# Reading a minibinder interface on an epimerase/dehydratase

A phenylalanine in a loop of our target, an NAD-dependent epimerase/dehydratase from Pseudomonadota, meets several side chains from the helix of a 69-residue minibinder. Every structure and outcome here is computed rather than measured, and may be mistaken.

Target: MGAFSEEEFHRINVESTVTLAKAARAEGVERFIFTSTTALYGYASTPADEAAWITEQTVPQPRTIYHRTKLEAEECLAPLASSDFKVRALRMSRCFGEEPALMAAYRLHRGIDKRDVATAHVAALSDDGKNFDRFIISGKTPFRPEDTQELKTNAPAVIARRAPEVVQLFQSHGWALPQSIDRIYDPSYAKHVLNWESKRDSFDFAATLNSA

Starting binder: MKEKKVIIVSLNIDIELPAPYMRSEDGSLKPIAKEYEGEDLEKVVKELEELEKNIIKEIEKEGYKVIRN

This is the structural model for those sequences.
């Protein structure tokens, strides 16, 4: 007896979220913000021969029932949206505590500070965008889409080219640069549409450890 | 007096909504499926609670009231 049935998991996660949204709309709430996850991209973030450059256009391939129900909740929320009840799905990247070197590395491509997740929710309160929209909420990345092959095989060279100041901070802490980066969550759509950008990237994180 | 706007935010990290884990009768956390075995579920729960607090705090600073179930 280890796991919910798929029907039970769907009912609890998806139906409760939809029920809450319908109640909010009936009460005249103007904005509904759904906290989602970049983990729903699943297998789309692990191609064999290069780093995955992930945008809102990337088709999700969720690996778990939990992440599939997050995606289903987004899909069920979309038809509820209108000009009077705008719905924002915020796909946050990894924000949990890790060893400092790992956290600094994650913030280059797949991590975000919890405080930046919070300011993204605030930004989603008042944008003039579509009735329903979804956003990758992840820390700024120095990388570009053309870097993806080299990021897979020689990430230090790419980091040195795109963010030499990060290399110096890793060296000052005695941290090794990651040798390979497998995915990059592109936050540029949120910057463009929500006017939102993370403030606590890899450089800021490493620098604040020195000031203590 | 300026009108207060009320926004319902579904964090879907609320302990009443299923996550990759369930809380059993004895208070322990159980993973929903085998692929979540090995995660420090108590740490994840604590960090999700901190995230929720940060989100609510920032929204309230903007003059909104966060309504919960």

Substituted residues belong to the binder, and the partners they touch belong to the target. Each variant is built on the running best and compared with it.

## Variant 1

Problem: Loop residue L17 grazes N13, while strand residues Y21 and R23 lack steady partners. Do L17F, Y21I and R23Y help?

Solution: Yes, predicted binding rises, and all three carry forward. In a shifted pose, I21 packs against R94, E98, L102 and Y106, and Y23 against L102 and P178, while F17 has no steady partner. Burying nonpolar surface probably contributes.

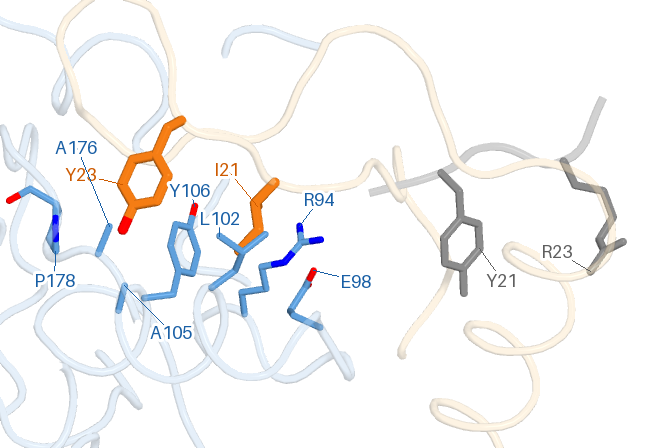
R23Y and Y21I near target R94, L102, Y106 and P178, with old side chains gray, new ones orange and target residues blue. These views use one predicted model apiece and draw its polar contacts as dashes; some don't hold up in repeat predictions, and the text doesn't count them.

## Variant 2

Problem: L11 touches T35, helix residue I59 touches L125, and N12 lacks a partner. What follows from L11Y, N12R and I59V?

Solution: Predicted binding is greatly reduced. No reliable pose emerges, so contacts cannot tell us why.

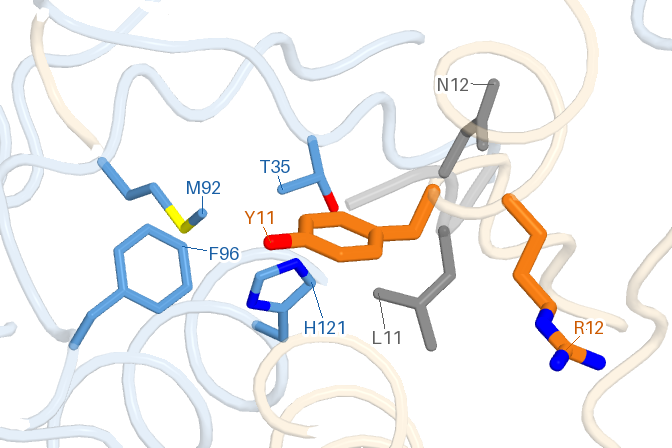
L11Y and N12R with target T35, M92, F96 and H121.

## Variant 3

Problem: Strand residue I7 touches L125, L11 touches T35, and M22 lacks a partner. Where do I7V, L11Y and M22E rank?

Solution: Above the running best in predicted binding, so all three stay. V7 packs against L20, A24, V29 and F32 and pairs its backbone with R31 and I33, while binder V9 pairs with T35. Y11 and E22 have no steady partners, so extending the target's sheet is the likely gain.

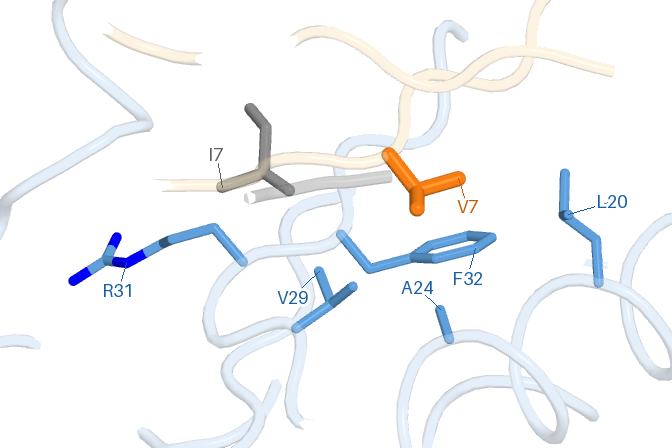
I7V with target L20, A24, V29, R31 and F32.

## Variant 4

Problem: Loop residue P20 grazes R94, and helix residue E58 rests on A118. Do P20A and E58A improve binding?

Solution: No, predicted binding worsens. A58 only brushes A118 and V122, and binder I21 loses R94 and E98. Removing proline may loosen the loop.

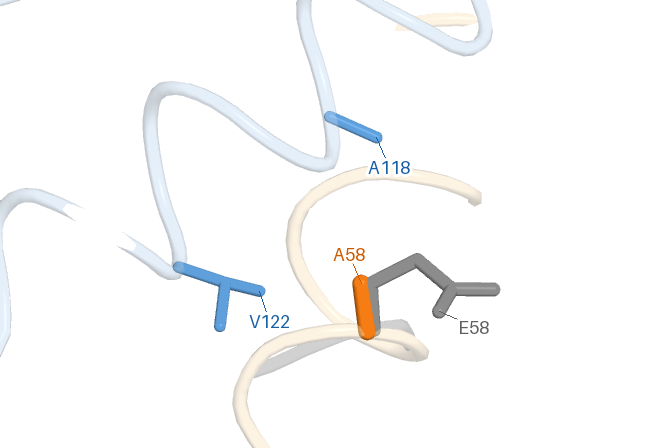
E58A with target A118 and V122.

## Variant 5

Problem: D26 grazes K152 and S180, L48 touches F96, and I55 touches A118 and H121. Are D26E, L48Q and I55L favourable?

Solution: No, they are predicted to be strongly unfavourable. Both helix positions keep their partners, but E26 has none, and binder I21 and Y23 lose packing. The cause is unclear.

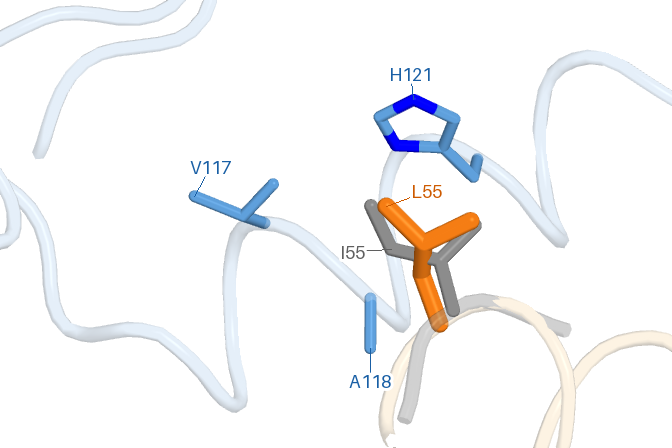
I55L with target V117, A118 and H121.

## Variant 6

Problem: P20 grazes R94, and N54 grazes R115 and A118. Would P20A with N54E bind more weakly or more strongly?

Solution: Far more weakly, the prediction says. E54 packs against R115 and A118, but the pose shifts and binder A19 and I21 lose R94, perhaps through a looser loop.

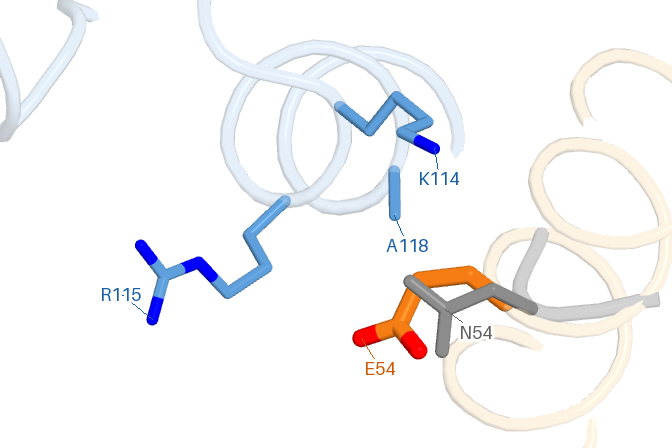
N54E with target K114, R115 and A118.

## Variant 7

Problem: E16 rests on Y66, P20 grazes R94, and E58 touches A118. Do E16I, P20A and E58A help?

Solution: No, predicted binding stays about the same, and the running best stands. I16 loses Y66, while binder I55 gains V117. E16I seems to offset the cost seen in variant 4, though the contacts do not show how.

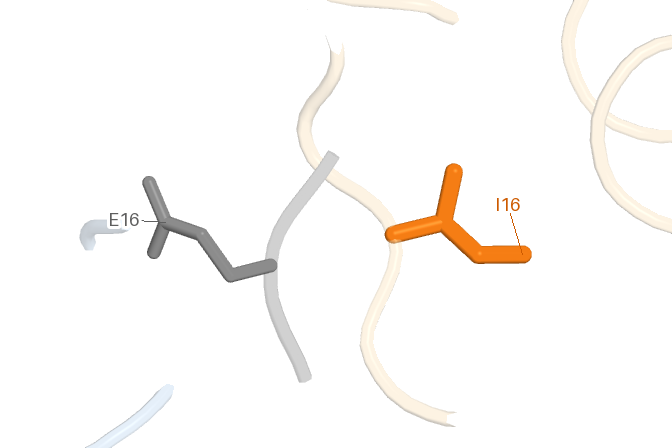
Close-up of E16I.

## Variant 8

Problem: V6 touches R31, I33 and L125, S10 grazes T35, and A19's backbone bonds to R94. What follows from V6F, S10Q and A19Q?

Solution: Reduced predicted binding. Q19 keeps its bond, but F6 moves to V29, Q10 pairs with I33 and T35, and binder V7 loses L20, A24 and V29. The strand appears to slip, putting polar glutamine against F32 and F34.

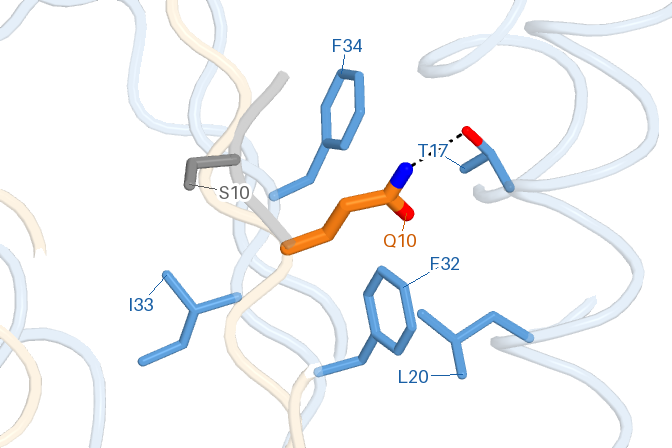
S10Q with target T17, L20, F32 and F34.

## Variant 9

Problem: L29 touches L102, A105 and Y106, P31 grazes Y106 and R110, and E62 touches V122 and L125. Where do L29M, P31Q and E62R rank?

Solution: Far below the running best in predicted binding. M29 and Q31 lose Y106, and R62 loses L125. Thinner nonpolar packing may be responsible.

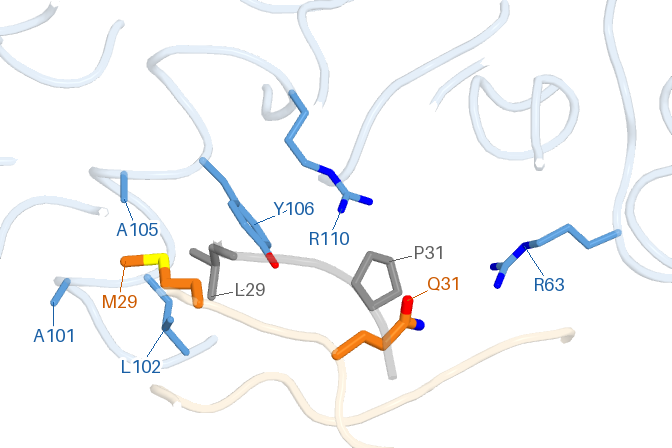
L29M and P31Q with target L102, A105, Y106 and R110.

## Variant 10

Problem: A19 bonds to R94, and S28 touches S180 and D182. Do A19G and S28E improve binding?

Solution: No, predicted binding is much worse. The pose shifts, G19 loses the bond, and E28 moves to Q179. Glycine's flexibility could hurt, as could placing an acid near D182.

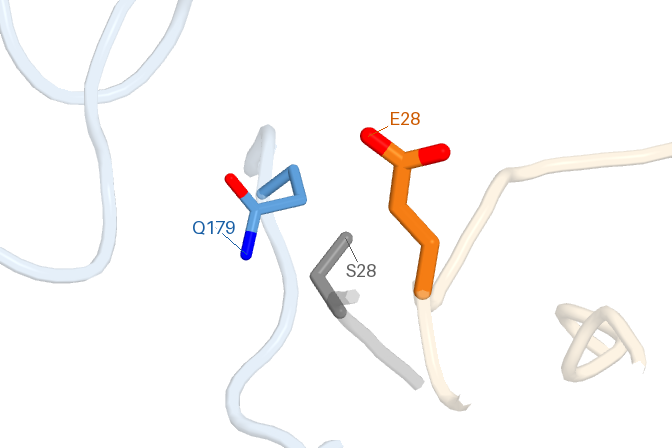
S28E with target Q179.

## Variant 11

Problem: V7 anchors the paired strand, Y36 hydrogen-bonds to R94, and Y64 touches L125. Are V7E, Y36R and Y64F favourable?

Solution: No, the prediction is unfavourable. E7 keeps only A24 and loses its backbone pairing, probably because charge suits this greasy patch poorly. R36 forms a salt bridge with E98 but sits near positive R94, and F64 keeps L125.

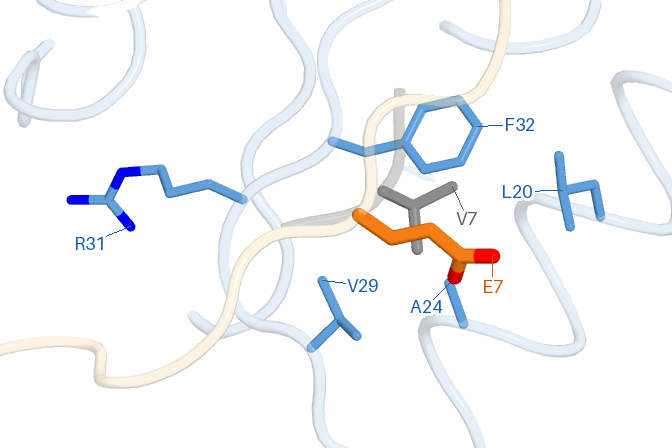
V7E with target L20, A24, V29 and F32.

## Variant 12

Problem: P20 grazes R94, L29 touches L102, A105 and Y106, and I55 touches A118 and H121. Would P20V, L29K and I55F weaken or strengthen binding?

Solution: They are expected to weaken it greatly. The pose shifts, and although F55 keeps its partners, V20 and K29 have none. Lysine likely makes a poor replacement on leucine's nonpolar patch.

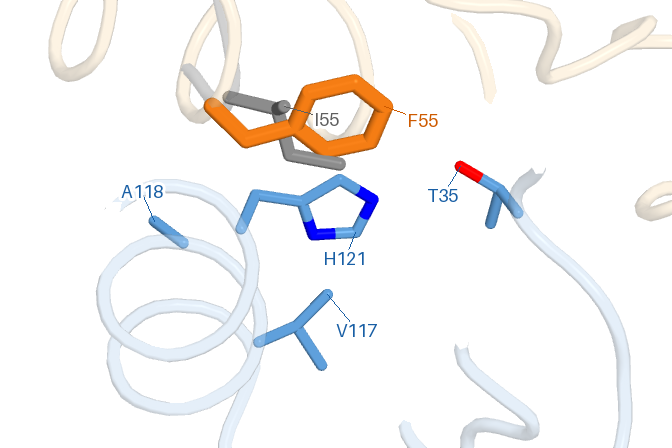
I55F with target V117, A118 and H121.

## Variant 13

Problem: L29 and I55 pack as before, and Y36 bonds to R94. Do L29F, Y36H and I55Q help?

Solution: No, predicted binding falls sharply. Three interface positions change together, and without a trustworthy pose we cannot apportion blame.

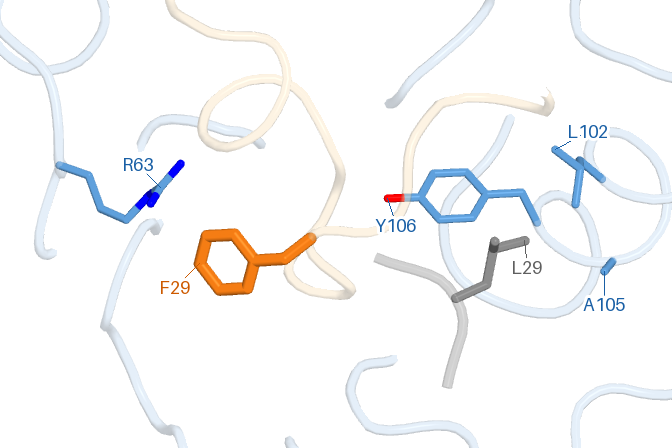
L29F with target R63, L102, A105 and Y106.

## Variant 14

Problem: F17 lacks a steady partner, and L48 touches F96. What follows from F17D and L48H?

Solution: Enhanced predicted binding, and both carry forward. D17 forms a salt bridge with R63 and a backbone hydrogen bond with R94, which binder E16 now touches too. H48 loses F96, so matching an acid to nearby arginines is the likelier benefit.

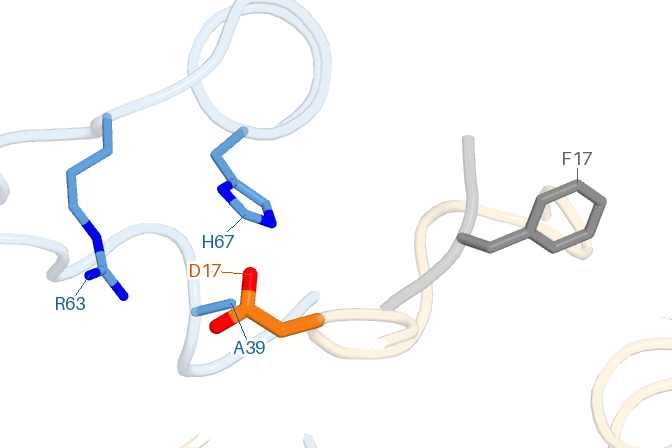
F17D with target A39, R63 and H67.

## Variant 15

Problem: N12 lacks a partner, N54 grazes A118, and E58 grazes A118 and V122. Where do N12R, N54E and E58A rank?

Solution: Below the running best in predicted binding. R12 finds no partner, and E54 packs against R115 and A118. Binder E16 loses R94 and binder E62 loses L125, which may outweigh the gains.

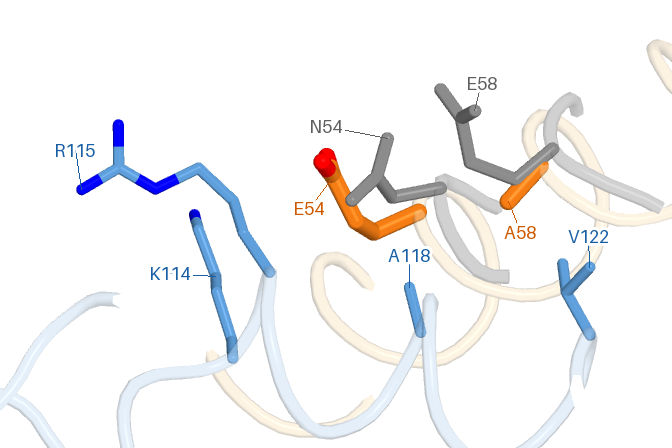
N54E and E58A with target K114, R115, A118 and V122.

## Variant 16

Problem: S10 touches T35, P20 grazes R94, and E58 grazes A118 and V122. Do S10K, P20A and E58A improve binding?

Solution: No, predicted binding worsens. The pose shifts and binder D17 loses its R63 salt bridge. K10 pairs with I33 and T35 and lies against L20, F32 and F34, suggesting another strand slip that sets a polar group among nonpolar ones.

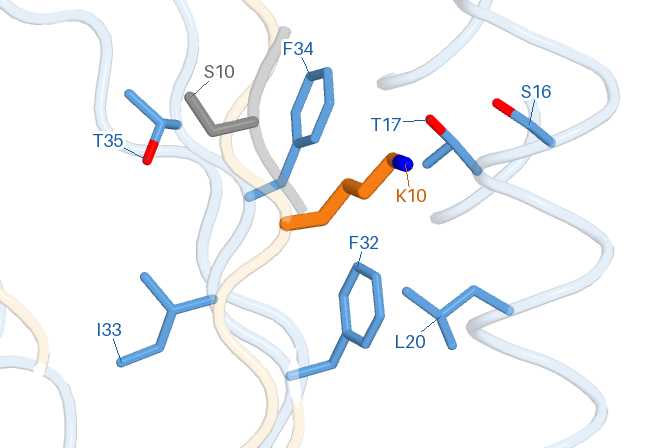
S10K with target T17, L20, F32 and F34.

## Variant 17

Problem: V7 anchors the strand, Y11 now hydrogen-bonds to N13 and T17, and I21 touches R94, E98, L102 and Y106. Are V7I, Y11D and I21Y favourable?

Solution: No, they are predicted to be very unfavourable. I7 keeps valine's contacts, D11 forms a salt bridge with K70, and Y21 bonds to Y106 and H109. But the pose shifts and binder E16, D17 and A19 all release R94, the likely cost.

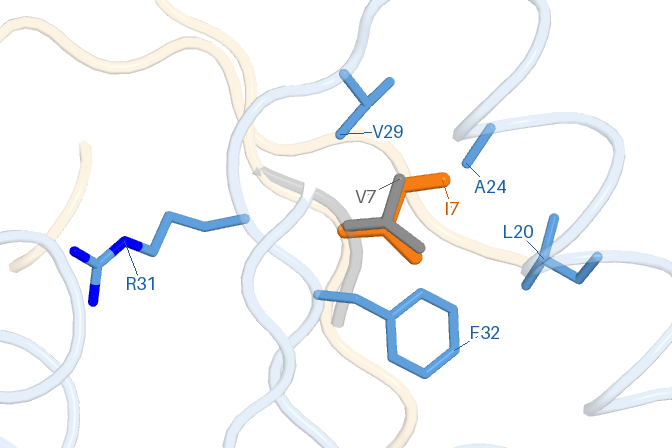
V7I with target L20, A24, V29 and F32.

## Variant 18

Problem: N12 lacks a partner, and A19's backbone bonds to R94. Would N12R with A19G bind more weakly or more strongly?

Solution: Much more weakly, by prediction. R12 again finds nothing, G19 loses the bond, and binder E16 loses R94. As in variant 10, glycine may leave the loop too flexible.

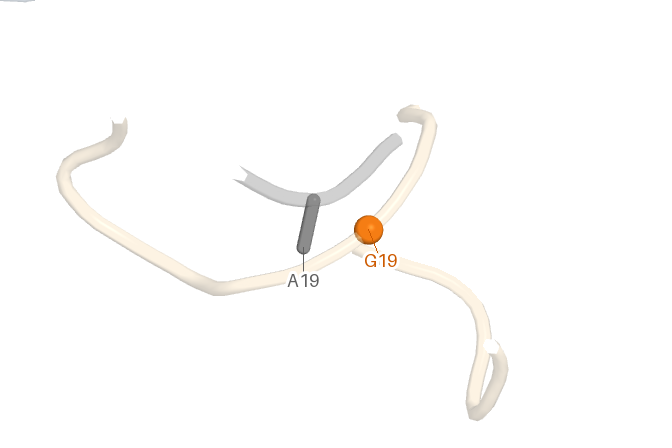
Close-up of A19G.

## What this target wants

Variant 14 is the overall best, with a confidently modelled interface and predicted binding far above the start. It carries I7V, L11Y, L17D, Y21I, M22E, R23Y and L48H.

Final binder: MKEKKVVIVSYNIDIEDPAPIEYSEDGSLKPIAKEYEGEDLEKVVKEHEELEKNIIKEIEKEGYKVIRN

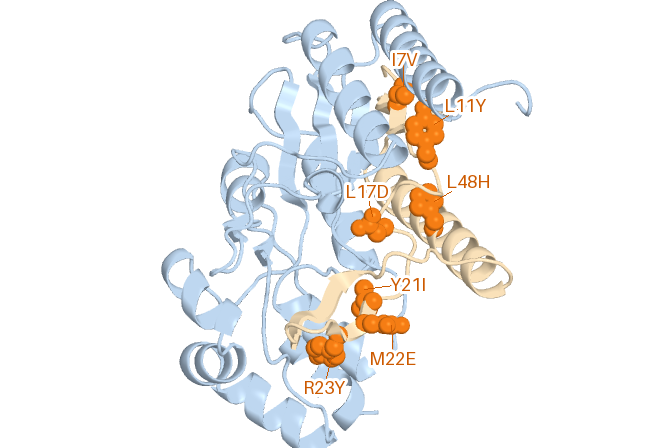
The final complex, with the target pale blue, the binder pale orange and side chains that differ from the start as orange spheres.

The predictions favor a binder strand paired with target R31, I33 and T35, with nonpolar side chains at binder positions 7 and 9 covering target L20 and F32. They favor a binder loop that holds target R94 through the backbones of D17 and A19, with the acid at 17 meeting target R63.

Nonpolar binder residues I21, Y23 and L29 cover the patch around target L102 and Y106. On the helix, binder V44 meets target F96, while binder L51, I55 and I59 run along the target from V117 to L125.

In the binder, the predictions discourage charge at 7 or 29, long polar side chains at 10, arginine at 12, glycine at 19, and replacing L29 or P20. These substitutions all came with others, so each warning is an inference. Above all, new contacts are not predicted to pay when the strand slips or the hold on target R94 is lost.